# Tuning an antibody Fv against a DUF1659 protein

The target is a DUF1659 domain-containing protein from Bacillota: MAVIATPVEATLQIVVQTGTGDNGRPITRTRSFRNLKTSAPDADVMEVAKALAGLQNYPVDSFRKVVEIELTEQ

The starting Fv, numbered sequentially along each chain: VH: QITLKESGPTLVKPTQTLTLTCTVSGFLVKNHYVHWIRQPPGKALEWLGVIWPKGETHYNAAFMSRLTITKDNSKNQVVLTMNNMDPVDTATYYCARIDDLLISLKYWGQGTLVTVSS VL: DIQMTQSPSSLSASVGDRVTITCKASQDVFGELAWYQQKPGKAPKLLIYDADSRATGVPDRFSGSGYGTDFTFTISSLQPEDIATYFCQQELTKTLTFGQGTKLEIK

Here is the predicted structure of the unmutated complex.
């Protein structure tokens, strides 16, 4: 029995810095942008991520891609 | 408990400078972004600007020529200064902070109505 | 700036009615949209964030939906305490922008 892994959804996450904790470390929040094409090359995803980050007030801590994968048997 | 409170004059004459103070409790302005928003009577909220933890600011382009936001970390206060007030600037002015987990504005002061008239 | 257009501008409904308010963004804001309730003389109260998620302590009768440019806010069964003005707000860009509001009254 072969198991097929099919990406069914992708979400771009932009982790932004929204403050400073009492210990001096950044406080972060995650902004999620759903409905990313699962077939999009990571270079294109990063280009979109940088453009979106440039639109808003909070500095970027990191960029993440989350992929949901459906497993099926053949 | 996180609170914000706006204080300052409620009546300003045209051309005068408005100064409003946001006094906060339950968090330190040195660690958090603080936003200013206003609402003309019966109209939509207008975002004015934000001051960063490190003291940098970003302003709405429509107001940036006459708007300054500063803060005093030792007093835990943020100050809005708006020059050359006009009757169209009559509004309720709010200071606000984002949620603990989100970027949505959750914590608002009660607001202060500033009337600009002769 | 991204303009937010709400409809209707005012609405009269009976207790128990389902109430629907729409918000249209002039550009794609993805899911970066919040809904607020504002009672006379009070500051806005956050009800919905990320277009469809209830803020802490918000009753289940309040809900939101949409993605991109077209958004809907619903009160499933109107209560007397829900008399207020309701605003959408986009959170995508540096300059935050708000809808002009929908005044909700009980008939």
């Amino acid at each position: 029995m072969a198991v097929i892994a099919t990406p069914v959804e992708a979400t771009l996450q932009i982790v932004v810095q929204t403050g400073t904790g009492d210990n001096g470390r950044p406080i972060t929040r995650t902004r999620s942008f759903r409905n990313l094409k699962t077939s999009a090359p990571d270079a294109d995803v990063m280009e979109v991520a940088k453009a979106l980050a440039g639109l808003q007030n909070y500095p970027v801590d990191s960029f993440r891609k989350v992929v949901e994968i459906e497993l099926t048997e053949q | 408990q996180i609170t914000l409170k706006e204080s300052g004059p409620t009546l300003v004459k045209p051309t005068q400078t408005l100064t409003l103070t946001c006094t906060v409790s339950g968090f330190l302005v040195k660690n958090h972004y603080v936003h200013w928003i206003r609402q003309p009577p019966g109209k939509a909220l207008e975002w004015l600007g934000v001051i960063w933890p490190k003291g940098e600011t970003h302003y709405n382009a429509a107001f940036m020529s006459r708007l300054t936001i500063t803060k005093d970390n030792s007093k835990n206060q943020v100050v809005l200064t708006m020059n050359n007030m006009d009757p169209v600037d009559t509004a309720t002015y709010y200071c606000a902070r984002i949620d603990d987990l989100l970027i949505s504005l959750k914590y608002w002061g009660q607001g202060t109505l500033v009337t600009v008239s002769s | 700036d991204i303009q937010m257009t709400q409809s209707p501008s005012s609405l009269s409904a009976s207790v128990g009615d389902r109430v629907t308010i729409t918000c249209k963004a002039s550009q794609d804001v993805f899911g970066e949209l919040a809904w607020y309730q504002q009672k006379p003389g009070k500051a806005p109260k956050l009800l919905i964030y990320d277009a469809d998620s209830r803020a802490t302590g918000v009753p289940d009768r309040f809900s939101g939906s949409g993605y991109g440019t077209d958004f809907t806010f619903t009160i499933s069964s109107l209560q007397p305490e829900d008399i207020a003005t309701y605003f959408c707000q986009q959170e995508l860009t540096k300059t935050l922008t708000f809808g002009q509001g929908t005044k909700l009254e009980i008939k």

Every structure here is predicted, and every binding outcome is computed from those models rather than measured.

## CDR-L3 and the target's 56–59 loop

Round 1 makes VL Lys94→Pro in CDR-L3, and predicted binding is reduced. The lysine lies against target Leu55, Gln56 and Asn57, with a backbone-to-backbone hydrogen bond to Leu55. Proline, which has no backbone NH, loses that bond and the packing on Asn57. These losses may contribute, although contacts also shift elsewhere. The starting design remains the parent, the best design so far.

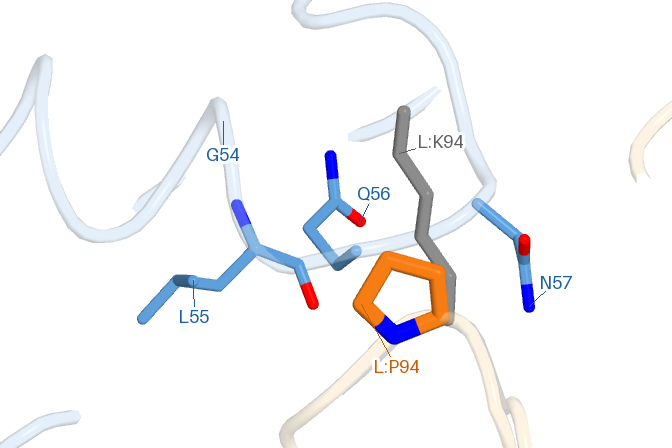
VL Lys94→Pro beside target Gly54, Leu55, Gln56 and Asn57, with the old side chain gray, the new one orange and target residues blue. Each close-up shows one of several predicted models, with close polar atoms joined by dashes; the text goes by what most predictions agree on, which may be fewer bonds.

## CDR-H2, CDR-H1 and CDR-L2

Round 2 tries VH Trp52→Asn in CDR-H2, which improves predicted binding. The tryptophan rests on target Pro59, whereas asparagine makes no lasting contact, and a hydrogen bond from VH His35 to target Tyr58 also disappears. Lost contacts don't explain a gain, though the bulky ring may have fitted awkwardly. VH Asn52 is carried forward.

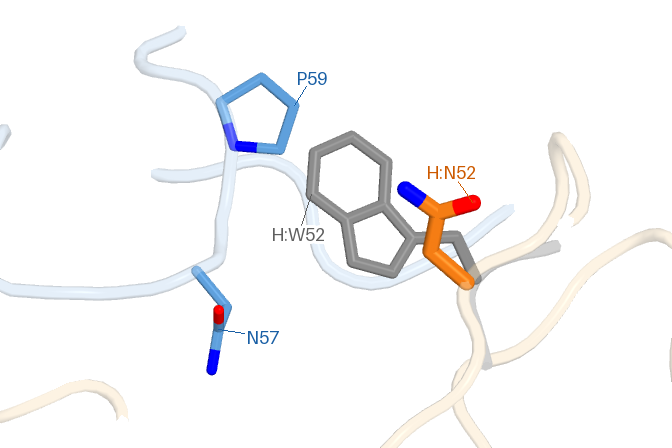
VH Trp52→Asn with target Asn57 and Pro59.

Round 3 combines VH Tyr33→Ile in CDR-H1 with VL Asp50→Tyr in CDR-L2. Predicted binding is reduced, and both are dropped. The isoleucine still touches target Thr18 and Tyr58, while the new VL tyrosine adds packing and hydrogen bonds to the backbone of target Ser32 and Arg34. Extra contacts are evidently no guarantee of progress, and either mutation could be responsible.

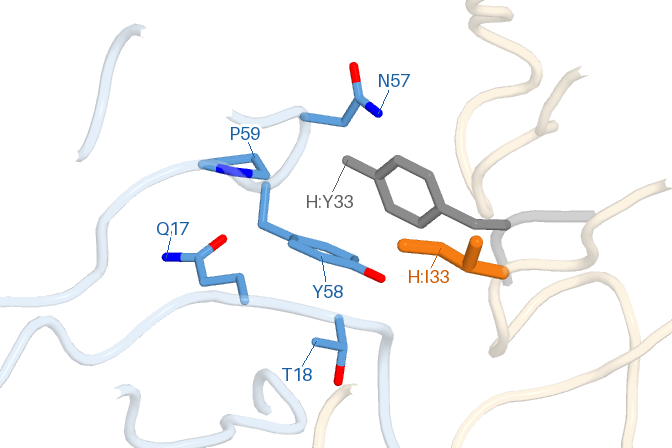
VH Tyr33→Ile with target Gln17, Thr18, Asn57, Tyr58 and Pro59.

## Along the strand carrying target Arg29 and Arg31

In round 4, VL Glu32→Phe in CDR-L1 leaves predicted binding unchanged. Glutamate forms a salt bridge with target Arg31 and touches Phe33, and phenylalanine packs against both. Elsewhere, VL Asp52 loses a salt bridge to target Arg34. The added packing may roughly offset the lost charge pairs. The parent stays.

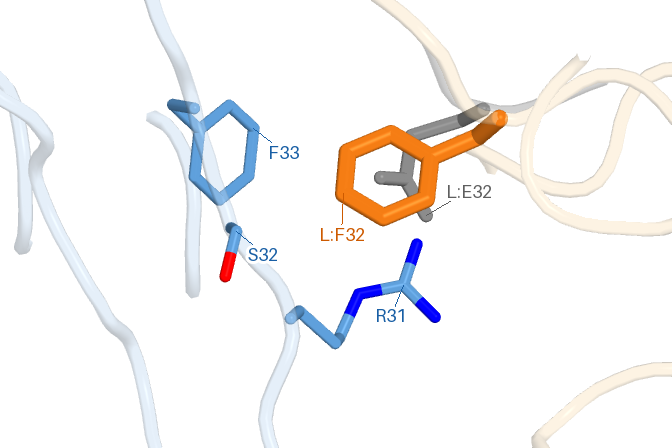
VL Glu32→Phe with target Arg31, Ser32 and Phe33.

Round 5 brings VH Leu102→Arg to CDR-H3, with no real change in predicted binding. Both side chains only graze target Arg29, which may be why a like charge is tolerated. The mutation is not kept.

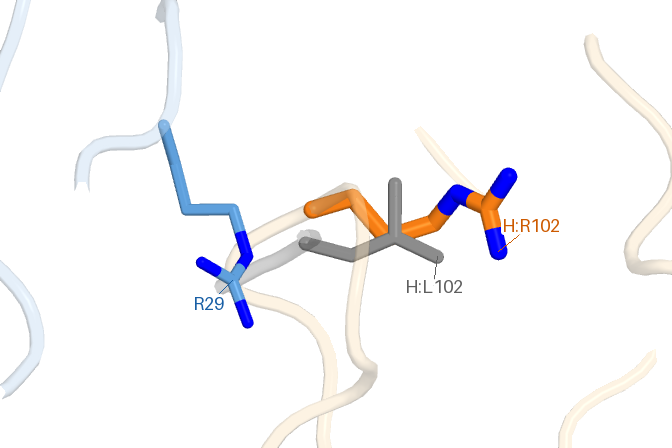
VH Leu102→Arg near target Arg29.

Round 6 tests VH Leu102→Ile, and predicted binding again holds steady. Branching the side chain closer to the backbone leaves the same faint contact with target Arg29, and leucine stays.

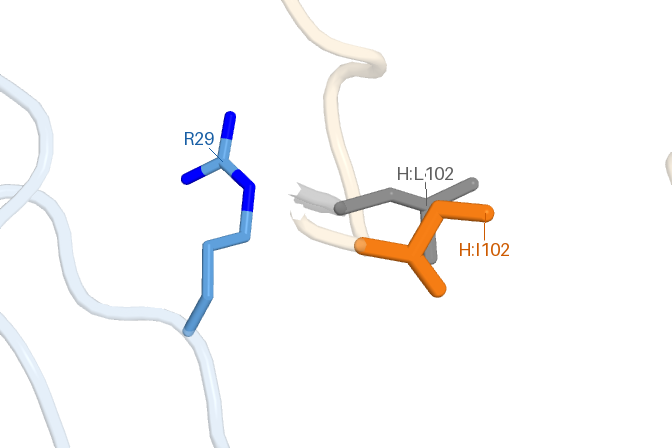
VH Leu102→Ile near target Arg29.

Round 7 pairs VL Glu32→Phe with VL Glu91→Asp in CDR-L3, and predicted binding is improved. The phenylalanine again trades a salt bridge for packing on target Arg31, while the aspartate keeps the glutamate's backbone hydrogen bond with that arginine.

Since the phenylalanine alone is neutral on this same parent, the aspartate makes the difference, at least in its company. An acid shorter by one methylene may fit better around target Arg31. Both mutations enter the parent.

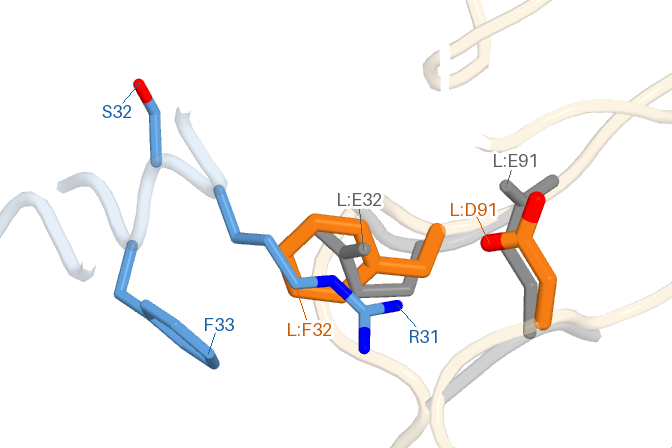
VL Glu32→Phe and VL Glu91→Asp with target Arg31, Ser32 and Phe33.

Round 8 makes VH Leu101→Asp in CDR-H3 together with VL Asp91→Glu. The pair reduces predicted binding and is discarded. VH position 101 still just brushes target Arg29, and VL position 91 keeps its backbone bond with target Arg31, but VH Ile103 loses its packing on target Tyr58. The result fits a preference for the shorter acid at VL 91, though the VH mutation could also be the cause.

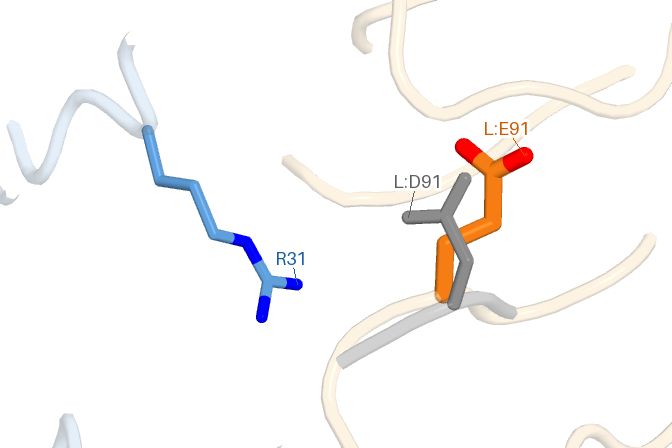
VL Asp91→Glu beside target Arg31.

In round 9, VH Asp99→Arg in CDR-H3 sharply reduces predicted binding. Neither residue holds a steady contact with the target, so direct contacts offer no explanation. The aspartate may support the loop's shape, or a positive charge may be unwelcome near an arginine-rich strand. The parent keeps aspartate.

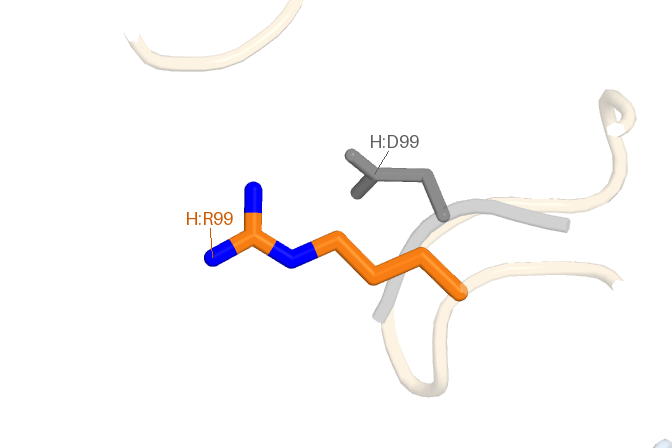
VH Asp99→Arg, with no target residue close enough to be drawn.

## Around target Asn57

Round 10 applies VL Lys94→Pro to the current parent, and this time predicted binding is unchanged. Proline touches target Gln56 and Asn57, but gives up the packing on Leu55 and the backbone hydrogen bonds with Leu55 and Asn57. The Leu55 bond is lost here just as in round 1, so its value seems to depend on the rest of the interface. Lysine stays.

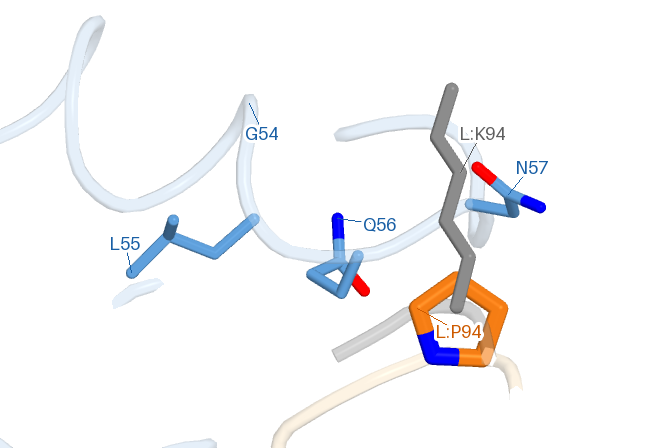
VL Lys94→Pro with target Gly54, Leu55, Gln56 and Asn57.

Round 11 introduces VH Val50→Gln in CDR-H2. Predicted binding stays level, and valine is retained. Although longer and able to form hydrogen bonds, glutamine makes only the same marginal contact with target Asn57.

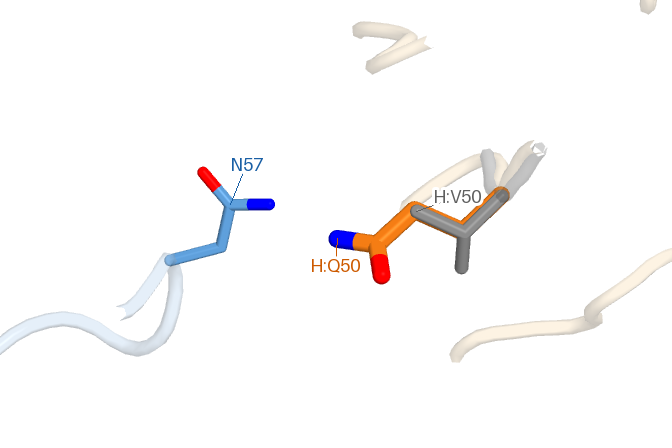
VH Val50→Gln near target Asn57.

## Facing target Arg29, Thr20 and Arg34

With VH Leu102→Phe in round 12, predicted binding is about the same, so the parent stands. The ring scarcely reaches target Arg29, although neighboring VH Ile103 picks up packing on target Thr18. Charged, branched and aromatic replacements all behave alike, suggesting that this side chain does little at the interface.

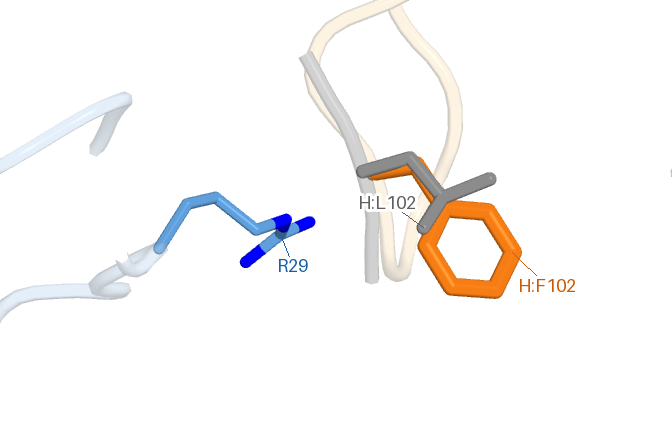
VH Leu102→Phe near target Arg29.

Round 13 makes VH Asn31→Thr in CDR-H1, reducing predicted binding. Both residues sit against target Thr20 and share a backbone-to-backbone hydrogen bond with it, so the contacts leave the drop unexplained. Threonine's branched side chain may suit the local backbone shape less well. Asparagine stays.

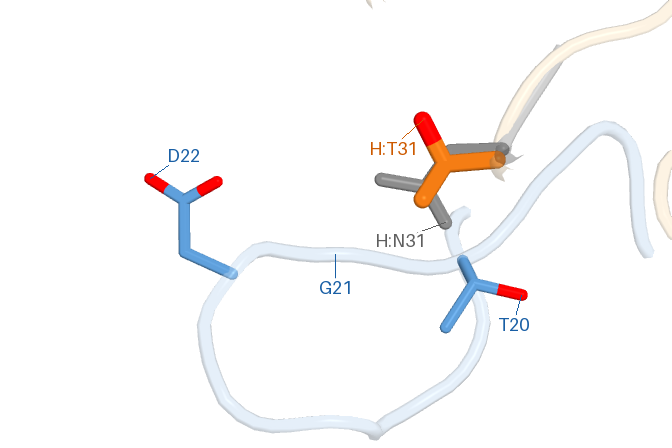
VH Asn31→Thr with target Thr20, Gly21 and Asp22.

Round 14 reverses a charge in CDR-L2 with VL Asp52→Arg, and predicted binding is essentially unchanged. In this parent the aspartate has no stable target contact, while the arginine comes close to target Arg34. Two long, flexible side chains may be able to ease the expected repulsion. The mutation is left behind.

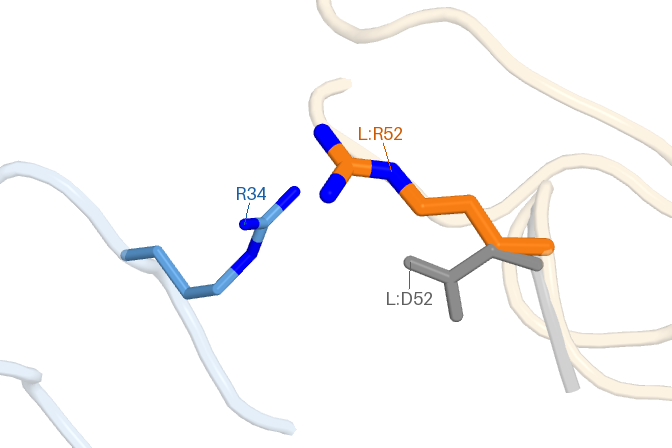
VL Asp52→Arg near target Arg34.

## CDR-H3 against target Thr18 and Ile27

Round 15 removes a CDR-H3 side chain with VH Asp100→Gly, and predicted binding improves. The parent's aspartate has no consistent target contact, whereas glycine makes a backbone hydrogen bond with target Thr18. Next door, VH Leu101 now lies against target Ile27 and forms a backbone hydrogen bond with Arg29. Glycine's small size and backbone freedom probably let the loop settle closer to these strands. This design becomes the parent.

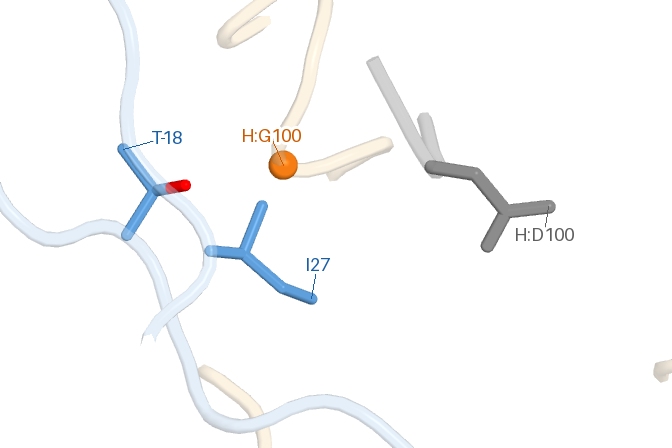
VH Asp100→Gly with target Thr18 and Ile27, the old binder superimposed on the new pose.

Round 16 combines VH Leu101→Pro and VH Leu102→Ile, leaving predicted binding unchanged. Proline preserves both the packing on target Ile27 and the backbone bond with Arg29, and the isoleucine only skims Arg29. Elsewhere, the parent's salt bridge between VL Asp91 and target Arg31 is lost, with no evident net cost. Neither mutation is kept.

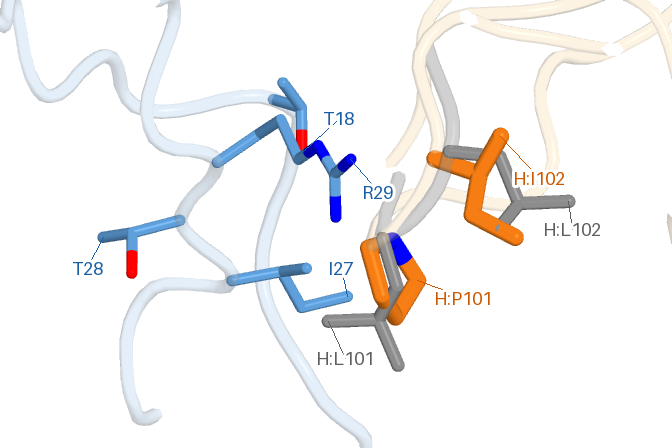
VH Leu101→Pro and VH Leu102→Ile with target Thr18, Ile27, Thr28 and Arg29.

## The interface as a whole

The best design comes from round 15: VH: QITLKESGPTLVKPTQTLTLTCTVSGFLVKNHYVHWIRQPPGKALEWLGVINPKGETHYNAAFMSRLTITKDNSKNQVVLTMNNMDPVDTATYYCARIDGLLISLKYWGQGTLVTVSS VL: DIQMTQSPSSLSASVGDRVTITCKASQDVFGFLAWYQQKPGKAPKLLIYDADSRATGVPDRFSGSGYGTDFTFTISSLQPEDIATYFCQQDLTKTLTFGQGTKLEIK

It carries VH Trp52→Asn, VH Asp100→Gly, VL Glu32→Phe and VL Glu91→Asp. Its predicted binding is greatly improved over the start, and its interface is modelled with confidence.

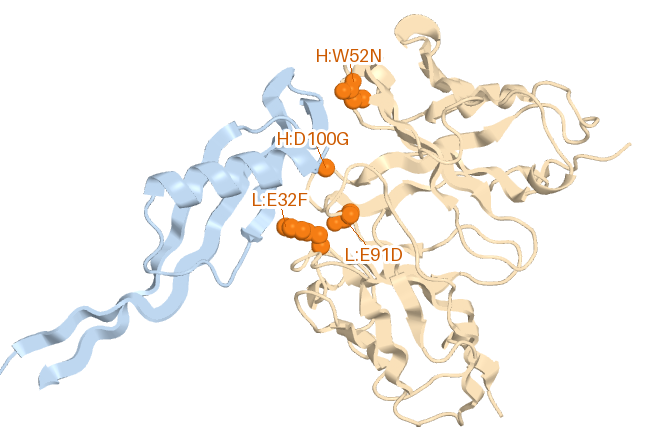
The whole final complex, with the target pale blue, the binder pale orange and side chains that differ from the start as orange spheres.

The predictions favor a CDR-H3 that lies close against the target's strands. Glycine suits VH 100, and leucine or proline at VH 101 covers target Ile27. Hydrophobic VH Ile103 spans target Thr18, Arg29, Arg31 and Tyr58, with VH Tyr33 and VH Ile98 also meeting that tyrosine. In the other VH loops, asparagine is preferred over threonine at 31 and over tryptophan at 52.

On VL, the favored design combines aromatic rings with short acids. VL Phe30 and Phe32 meet target Phe33, framework VL Tyr67 lies along target Arg34, and VL Asp50 and Asp91 pair with target Arg29 and Arg31, respectively. VL Leu92 and Lys94 cover target Leu55. Several of these positions are never varied, so their roles rest on modelled contacts alone.

Above all, the predictions argue against replacing VH Asp99 with arginine, even though that position has no steady target contact. Proline at VL 94 is neutral at best, and the substitutions tried at VH 50, VH 102 and VL 52 offer no predicted gain.